# Substitutions in a minibinder against a sulfotransferase

Target, a sulfotransferase from Amniota: MNSELDYYEKFEEVHGILMYKDFAKYWNNVEAFQARPDDVVIATYPKSAQYQSSEEETCTTWVCEIVYMIYKEGDVEKCKEDVIFNRIPFLECRNENVMNGVKQLEEMNSPRIVKTHLPPELLPASFWEKNCKMIYLCRNAKDVAVSFYYFFLMVAGHPNPGSFPEFVEKFMQGQVPYGSWYKHVKSWWEKGKSPRVLFLFYEDLKEDIRKEMKNNPSTNYTTLPDEIMNQKVSPFMRKGIIGDWKNHFTVALNEKFDKNYEQQMKESTLKFRTEI

Starting binder: MTSDEQIVRFLEPGYTDEQVDRIVERYRILVAEKRAEYIAAGGTPPEFAYEFYGLPPSFFEEL

The predicted pose of the binder on its target:
Amino acid sequence: MNSELDYYEKFEEVHGILMYKDFAKYWNNVEAFQARPDDVVIATYPKSAQYQSSEEETCTTWVCEIVYMIYKEGDVEKCKEDVIFNRIPFLECRNENVMNGVKQLEEMNSPRIVKTHLPPELLPASFWEKNCKMIYLCRNAKDVAVSFYYFFLMVAGHPNPGSFPEFVEKFMQGQVPYGSWYKHVKSWWEKGKSPRVLFLFYEDLKEDIRKEMKNNPSTNYTTLPDEIMNQKVSPFMRKGIIGDWKNHFTVALNEKFDKNYEQQMKESTLKFRTEI
Amino acid sequence: MTSDEQIVRFLEPGYTDEQVDRIVERYRILVAEKRAEYIAAGGTPPEFAYEFYGLPPSFFEEL
């Protein structure tokens, strides 16, 4: 049994970018999607949040929550009435039985908040034509690679990723769903030069919230210190800590990864924090 | 300027400083409450699994 053939069995290319087969099957609906001028797009590369917690999309979820709270004029109780998936549909998410992000959005009243993992090249042209506001949230490549590896291991419908070094090779080559992280962040970085696109870093957002919760008694009465909570719950609760990649990269793999990173990012001014 | 303040000003450039502060404070309290709920549940994500992965639970059951 050939493991490389099994790996690609779950995927299909959309305009040269690897994608889940179920999403690709209905791609014409994504391409034809009609944006509205007051739509807001929240875009991330997959796994730009920590793995294995309800807070994995914590920073994406936090971005979603503040956008939704603005739209509900600060009404906290309205922000608690439903889950993010129903309040902020995942545009390209599709399967035959349950998920249809395009249909969810088409049935919604304006204003709409749209979640996507698409690079700018695959985003429906109507979002650009309507000059929609967009927020892009990105995370350093090493933490993303680790998170994506465990996502493959844990989530049904993904092929066996092999060993961590084997997966990192695919990651560096863009042979993962949504393609190259390097191209994704660089193309969104260029879009972020527009006043219509806000470019945010996961590391900044995470640090801002941690500092505020620790230093503000009015927001901290319902929380415990992070180090106590992380130690008491499980090692998986620490996934999403900036710098978790150190627990997975050997020195040799890290050197190879850094060399490839420098080569792929050499023309970009984009800089990430990998430690706090 | 914090990231959450940047988001509010980006989406609502006409908000006063007081309106920005009010939204940001309410948002931070909501996030703190969700975090406390997650910790109290033992770090188990199934209640919000699709928010966790950005995919509905049925996606994981059919594959």

All structures and binding effects described here are predicted by computer, not measured in a laboratory.

## Step 1: Y27I

Binder Y27, in helix 2, lies against target W62, E65 and I66 and hydrogen-bonds to the W62 backbone. With isoleucine, predicted affinity is lower, so the starting design remains the reference. I27 touches only target I66 and M69, and the pose shifts. The shorter side chain probably cannot replace a ring against W62.

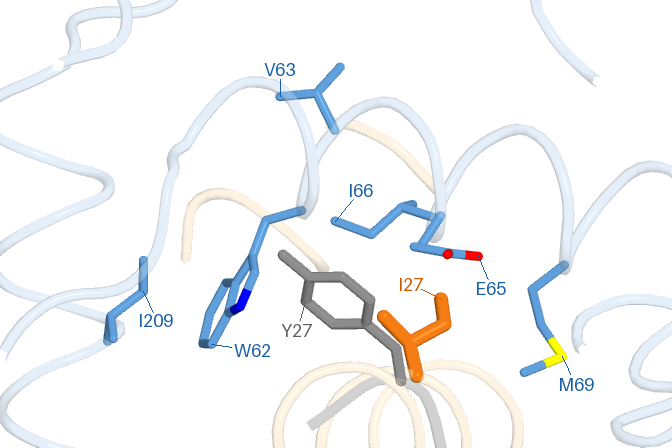
Y27I near target W62, E65, I66 and M69, with the old side chain gray, the new one orange and target residues blue. Only one of the repeated predictions is pictured each time, with dashes for its possible hydrogen bonds; the text follows the consensus of the predictions, so the two can differ.

## Step 2: G54D

The binder's loop residue G54 grazes target F85, F90 and K115. Aspartate leaves predicted affinity about the same and is not kept. The pose shifts, yet D54 only brushes target K47 and H117, apparently finding no firm partner for its charge.

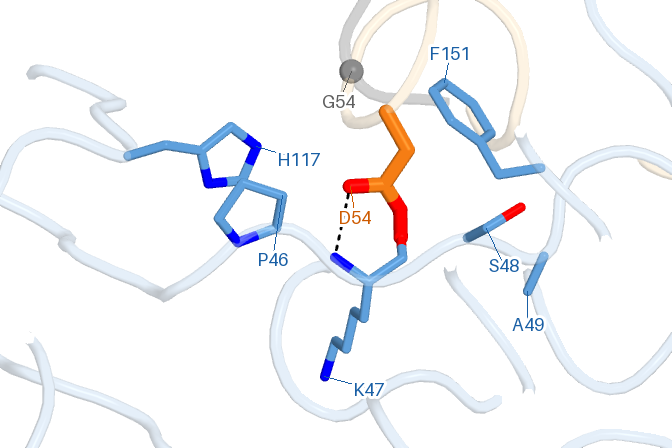
G54D near target K47 and H117, with the old binder overlaid on the new pose.

## Step 3: P46I

P46, in binder helix 3, has no consistent contact with the target. The isoleucine variant is predicted to bind far better and becomes the reference. The binder adopts a different pose, with I46 against target I228 and M237. The gain may come from this hydrophobic contact, from releasing proline's backbone constraint, or from the wider rearrangement.

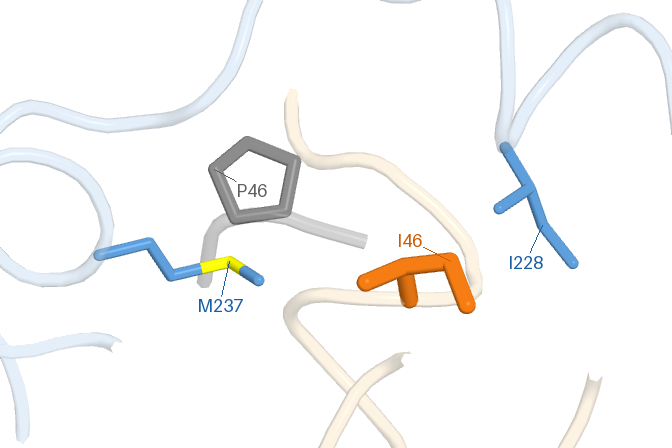
P46I beside target I228 and M237, with the old binder overlaid on the new pose.

## Step 4: Q6R

In helix 1, binder Q6 rests on target L200. Predicted affinity hardly changes with arginine, and the reference stands. R6 only skims target L198, F199 and L200, nonpolar side chains that offer a charge little.

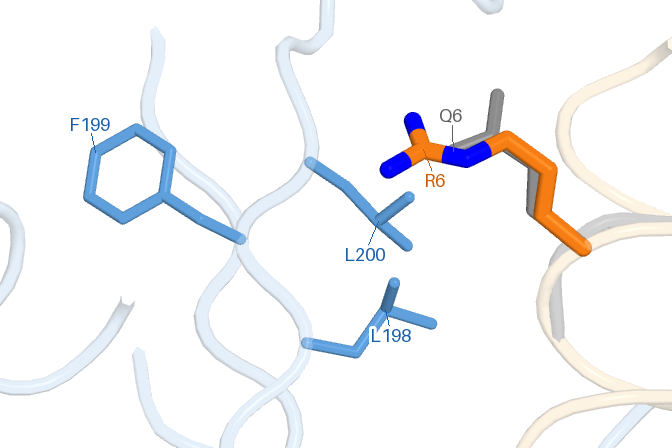
Q6R beside target L198, F199 and L200.

## Step 5: R22F and E51L

Binder R22, in helix 2, hydrogen-bonds to the backbone of target E73, while E51, in helix 3, grazes target S53, T58, T61 and F236. Predicted affinity is higher with the pair, and both carry forward.

F22 only brushes target E73 and G74, and L51 target T58 and T61. Elsewhere, binder I23 gains contact with target I70 and E73, binder T44 meets target K232, and binder Y27 loses its hydrogen bond. The benefit may be indirect, and neither substitution can be credited alone.

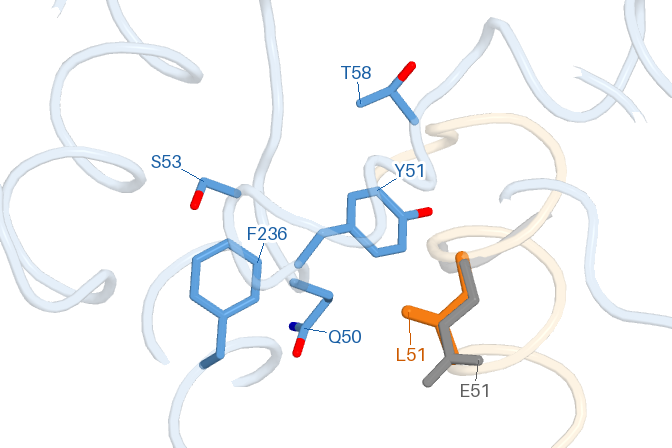
E51L near target S53, T58 and F236.

## Step 6: L30Q and L55M

Binder L30, in helix 2, nestles among target E65, M69, V76, C79 and K80, and loop residue L55 touches target K206 and I209. This variant is predicted to bind far worse and is dropped. Q30 retains only M69 and V76, whereas M55 adds target L205 and a backbone hydrogen bond to Y202. A polar amide in a largely hydrophobic site is the likelier cause, though it is not tested alone.

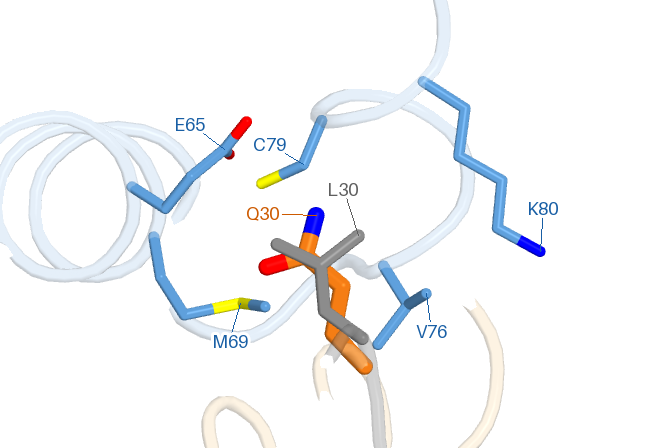
L30Q among target E65, M69, V76, C79 and K80.

## Step 7: S3M and Y27F

Binder S3, in helix 1, touches target W62 and hydrogen-bonds to D208, while binder Y27 lies against W62, E65 and I66. Predicted affinity is similar, so neither substitution is kept. M3 trades its side-chain hydrogen bond for contact with target L200, D204 and L205, plausibly an even exchange. F27 preserves the ring's contacts and adds M69.

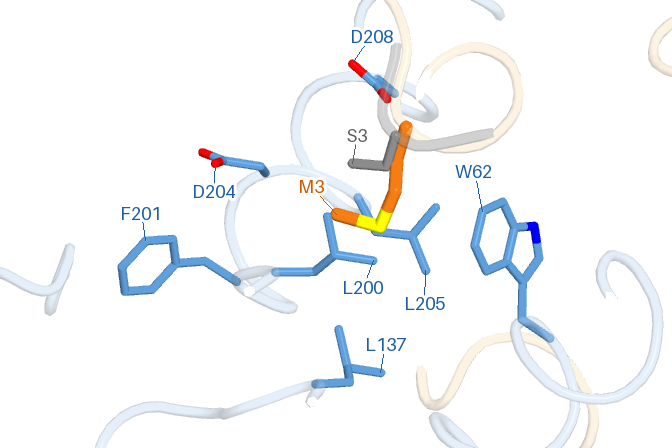
S3M near target W62, L200, L205 and D208.

## Step 8: I23T and L30F

In binder helix 2, I23 contacts target I70 and E73, and L30 occupies its site around target M69 and V76. The pair is predicted to bind worse and is discarded. T23 barely reaches M69 and I70, while F30 keeps all of leucine's partners. Lost hydrophobic contact at 23 could be responsible, as could the ring's bulk, since binder R26 loses touch with M69 and V76.

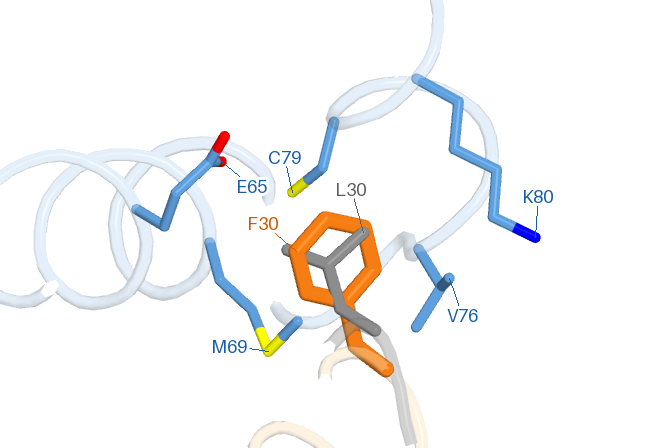
L30F among target E65, M69, V76, C79 and K80.

## Step 9: Y27F and I46Q

Binder Y27 sits against target W62, E65 and I66, and binder I46 now rests on target M229. Predicted affinity holds roughly level, and the reference stays. Both new residues keep those partners. Tyrosine's hydroxyl therefore looks dispensable, and the gain in step 3 may owe more to removing proline than to isoleucine itself.

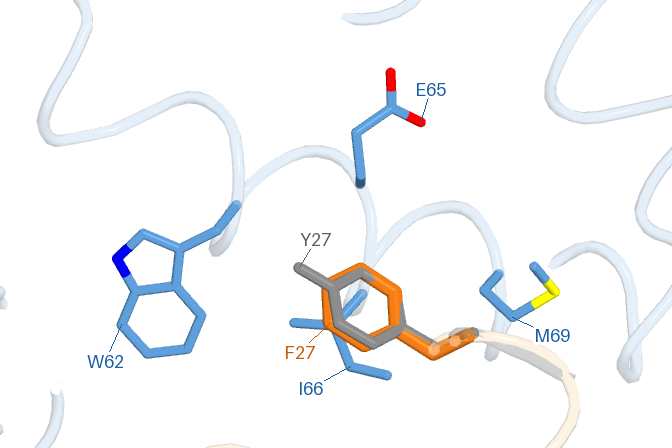
Y27F beside target W62, E65, I66 and M69.

## Step 10: L30I and F60H

Binder L30 spans its site from target E65 to K80, and F60, in helix 4, touches target M213 and Y221. Predicted affinity is far lower, and both substitutions are dropped. I30 loses E65, H60 loses M213, and the salt bridge from binder E37 to K80 disappears. Isoleucine's branching near the backbone and histidine's polarity could each impair the fit.

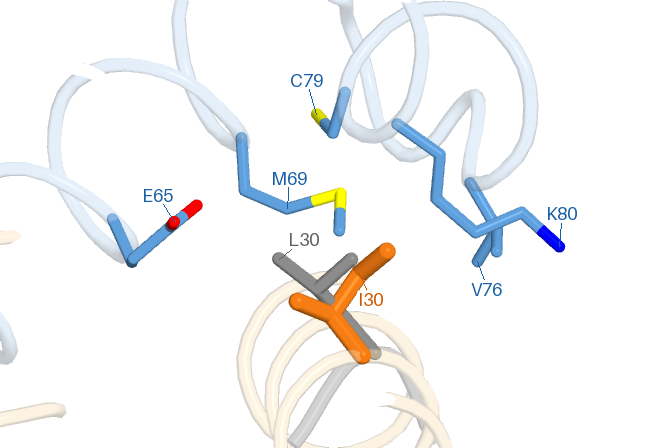
L30I among target E65, M69, V76, C79 and K80.

## Step 11: F22L and E33T

On binder helix 2, F22 skims target E73 and G74, while E33 forms a salt bridge with target K80, close to the like-charged E77. The result is predicted to bind worse and is set aside. L22 makes no lasting contact, T33 touches K80 without a charge to pair with it, and binder I23 loses target I70 and E73. Either the missing bridge or looser packing might explain the decline.

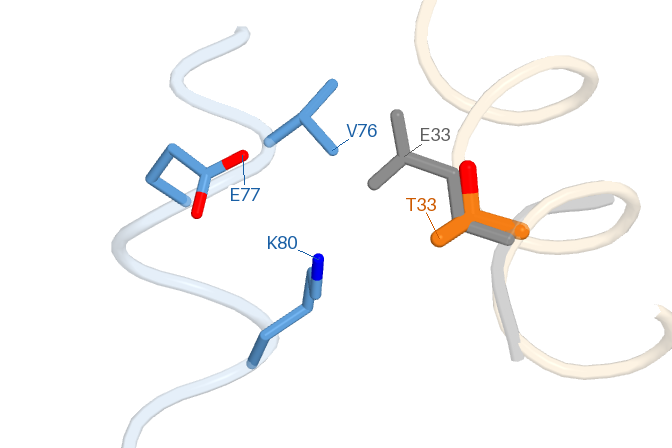
E33T near target V76, E77 and K80.

## Step 12: E47M and F59L

Binder E47, in helix 3, hydrogen-bonds to the backbone of target S234 and touches M237. Binder F59, in helix 4, covers target K206, I209 and R210. Predicted affinity is lower, leaving the reference in place. M47 touches V233 and M237 but cannot make that bond, L59 merely grazes R210, and binder E62 loses its salt bridge to R210. Both substitutions plausibly contribute.

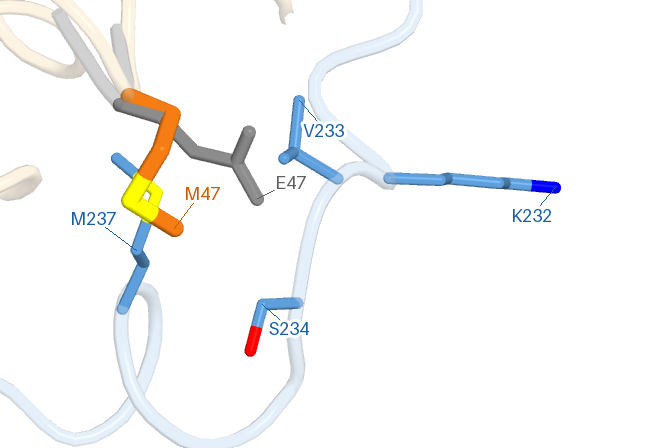
E47M near target V233, S234 and M237.

## Step 13: E37D and F52W

Binder E37, in helix 2, pairs with target K80, and F52, in helix 3, contacts target T61, W62 and E65. Predicted affinity is essentially unchanged, and neither substitution is adopted. W52 keeps the same partners, while the shorter D37 loses the salt bridge, suggesting that this bridge is not essential.

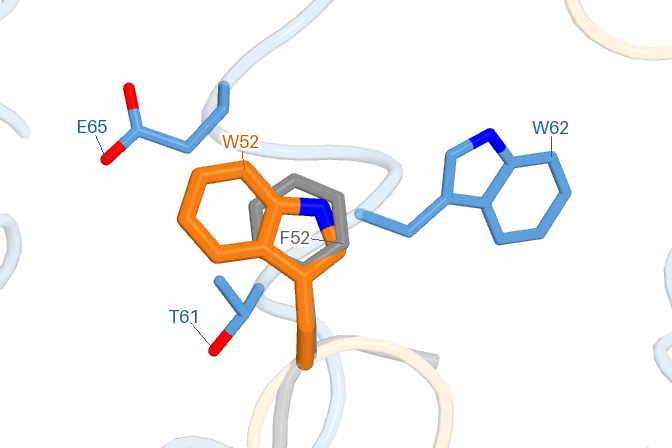
F52W beside target T61, W62 and E65.

## Step 14: L30V and E37R

Binder L30 sits among target E65, M69, V76, C79 and K80, and binder E37 bridges to K80. This combination is predicted to bind worse and is not kept. V30 reaches only M69 and V76, and R37 finds no stable partner. Step 13 tolerates losing the bridge, so the smaller valine is suspect, although arginine might also repel K80.

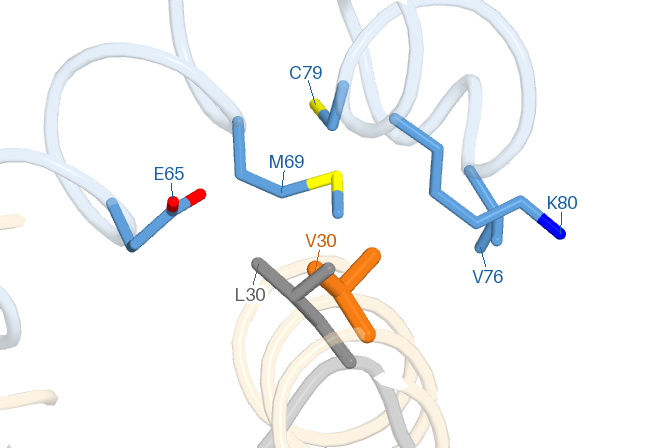
L30V among target E65, M69, V76, C79 and K80.

## Step 15: L55W

In the binder's loop, L55 leans on target K206 and I209. Tryptophan gives lower predicted affinity, so leucine stays. W55 keeps both partners and adds contact and a hydrogen bond with target Y202, but binder E47 loses its bond to target S234. The large ring may disturb the surrounding fit.

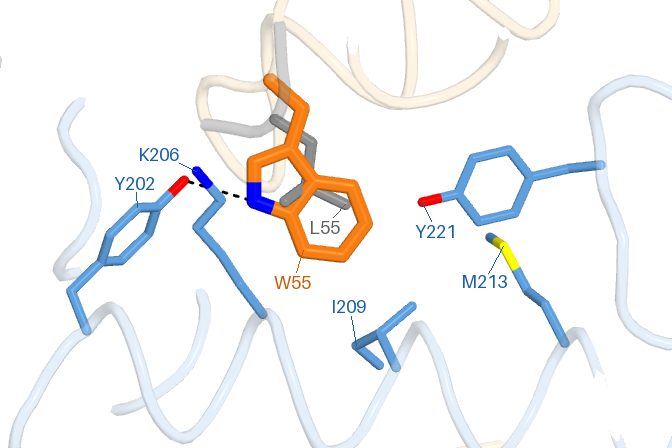
L55W near target Y202, K206 and I209.

## What this target wants from a binder

The best design comes from step 5, carries R22F, P46I and E51L, and is predicted to bind far better than the start: MTSDEQIVRFLEPGYTDEQVDFIVERYRILVAEKRAEYIAAGGTPIEFAYLFYGLPPSFFEEL

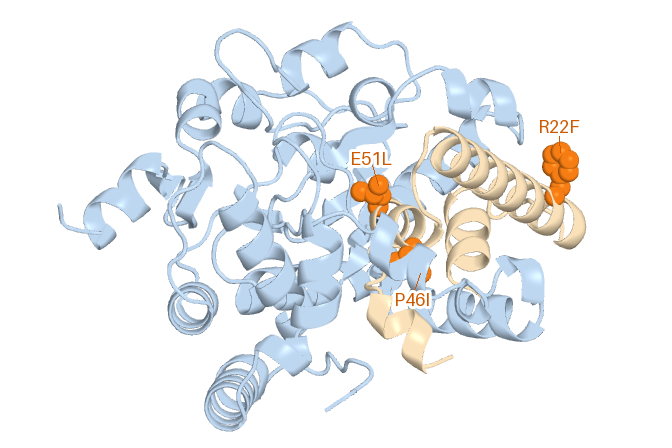
The final complex, with the target pale blue, the binder pale orange and side chains that differ from the start as orange spheres.

In the modelled interface, binder I7, V8, F10 and L11, never varied here, cover a hydrophobic surface that includes target I66, I70, I135 and L198. Along helix 2, the predictions favor an aromatic ring at 27 against target W62, and leucine at 30 against target M69 and V76. Every replacement of L30 lowers predicted affinity, though always alongside another substitution.

Other paired results tentatively favor binder F22 with L51, hydrophobic I23, and glutamate at 33 and 47 facing target K80 and S234. They also favor phenylalanine at 59 and 60, over the target helix running from K206 to M213. Binder position 52 accepts either ring tried, and 46 accepts isoleucine or glutamine.

The predictions argue against proline at binder position 46, isoleucine at 27 and tryptophan at 55, where added contacts do not bring higher predicted affinity.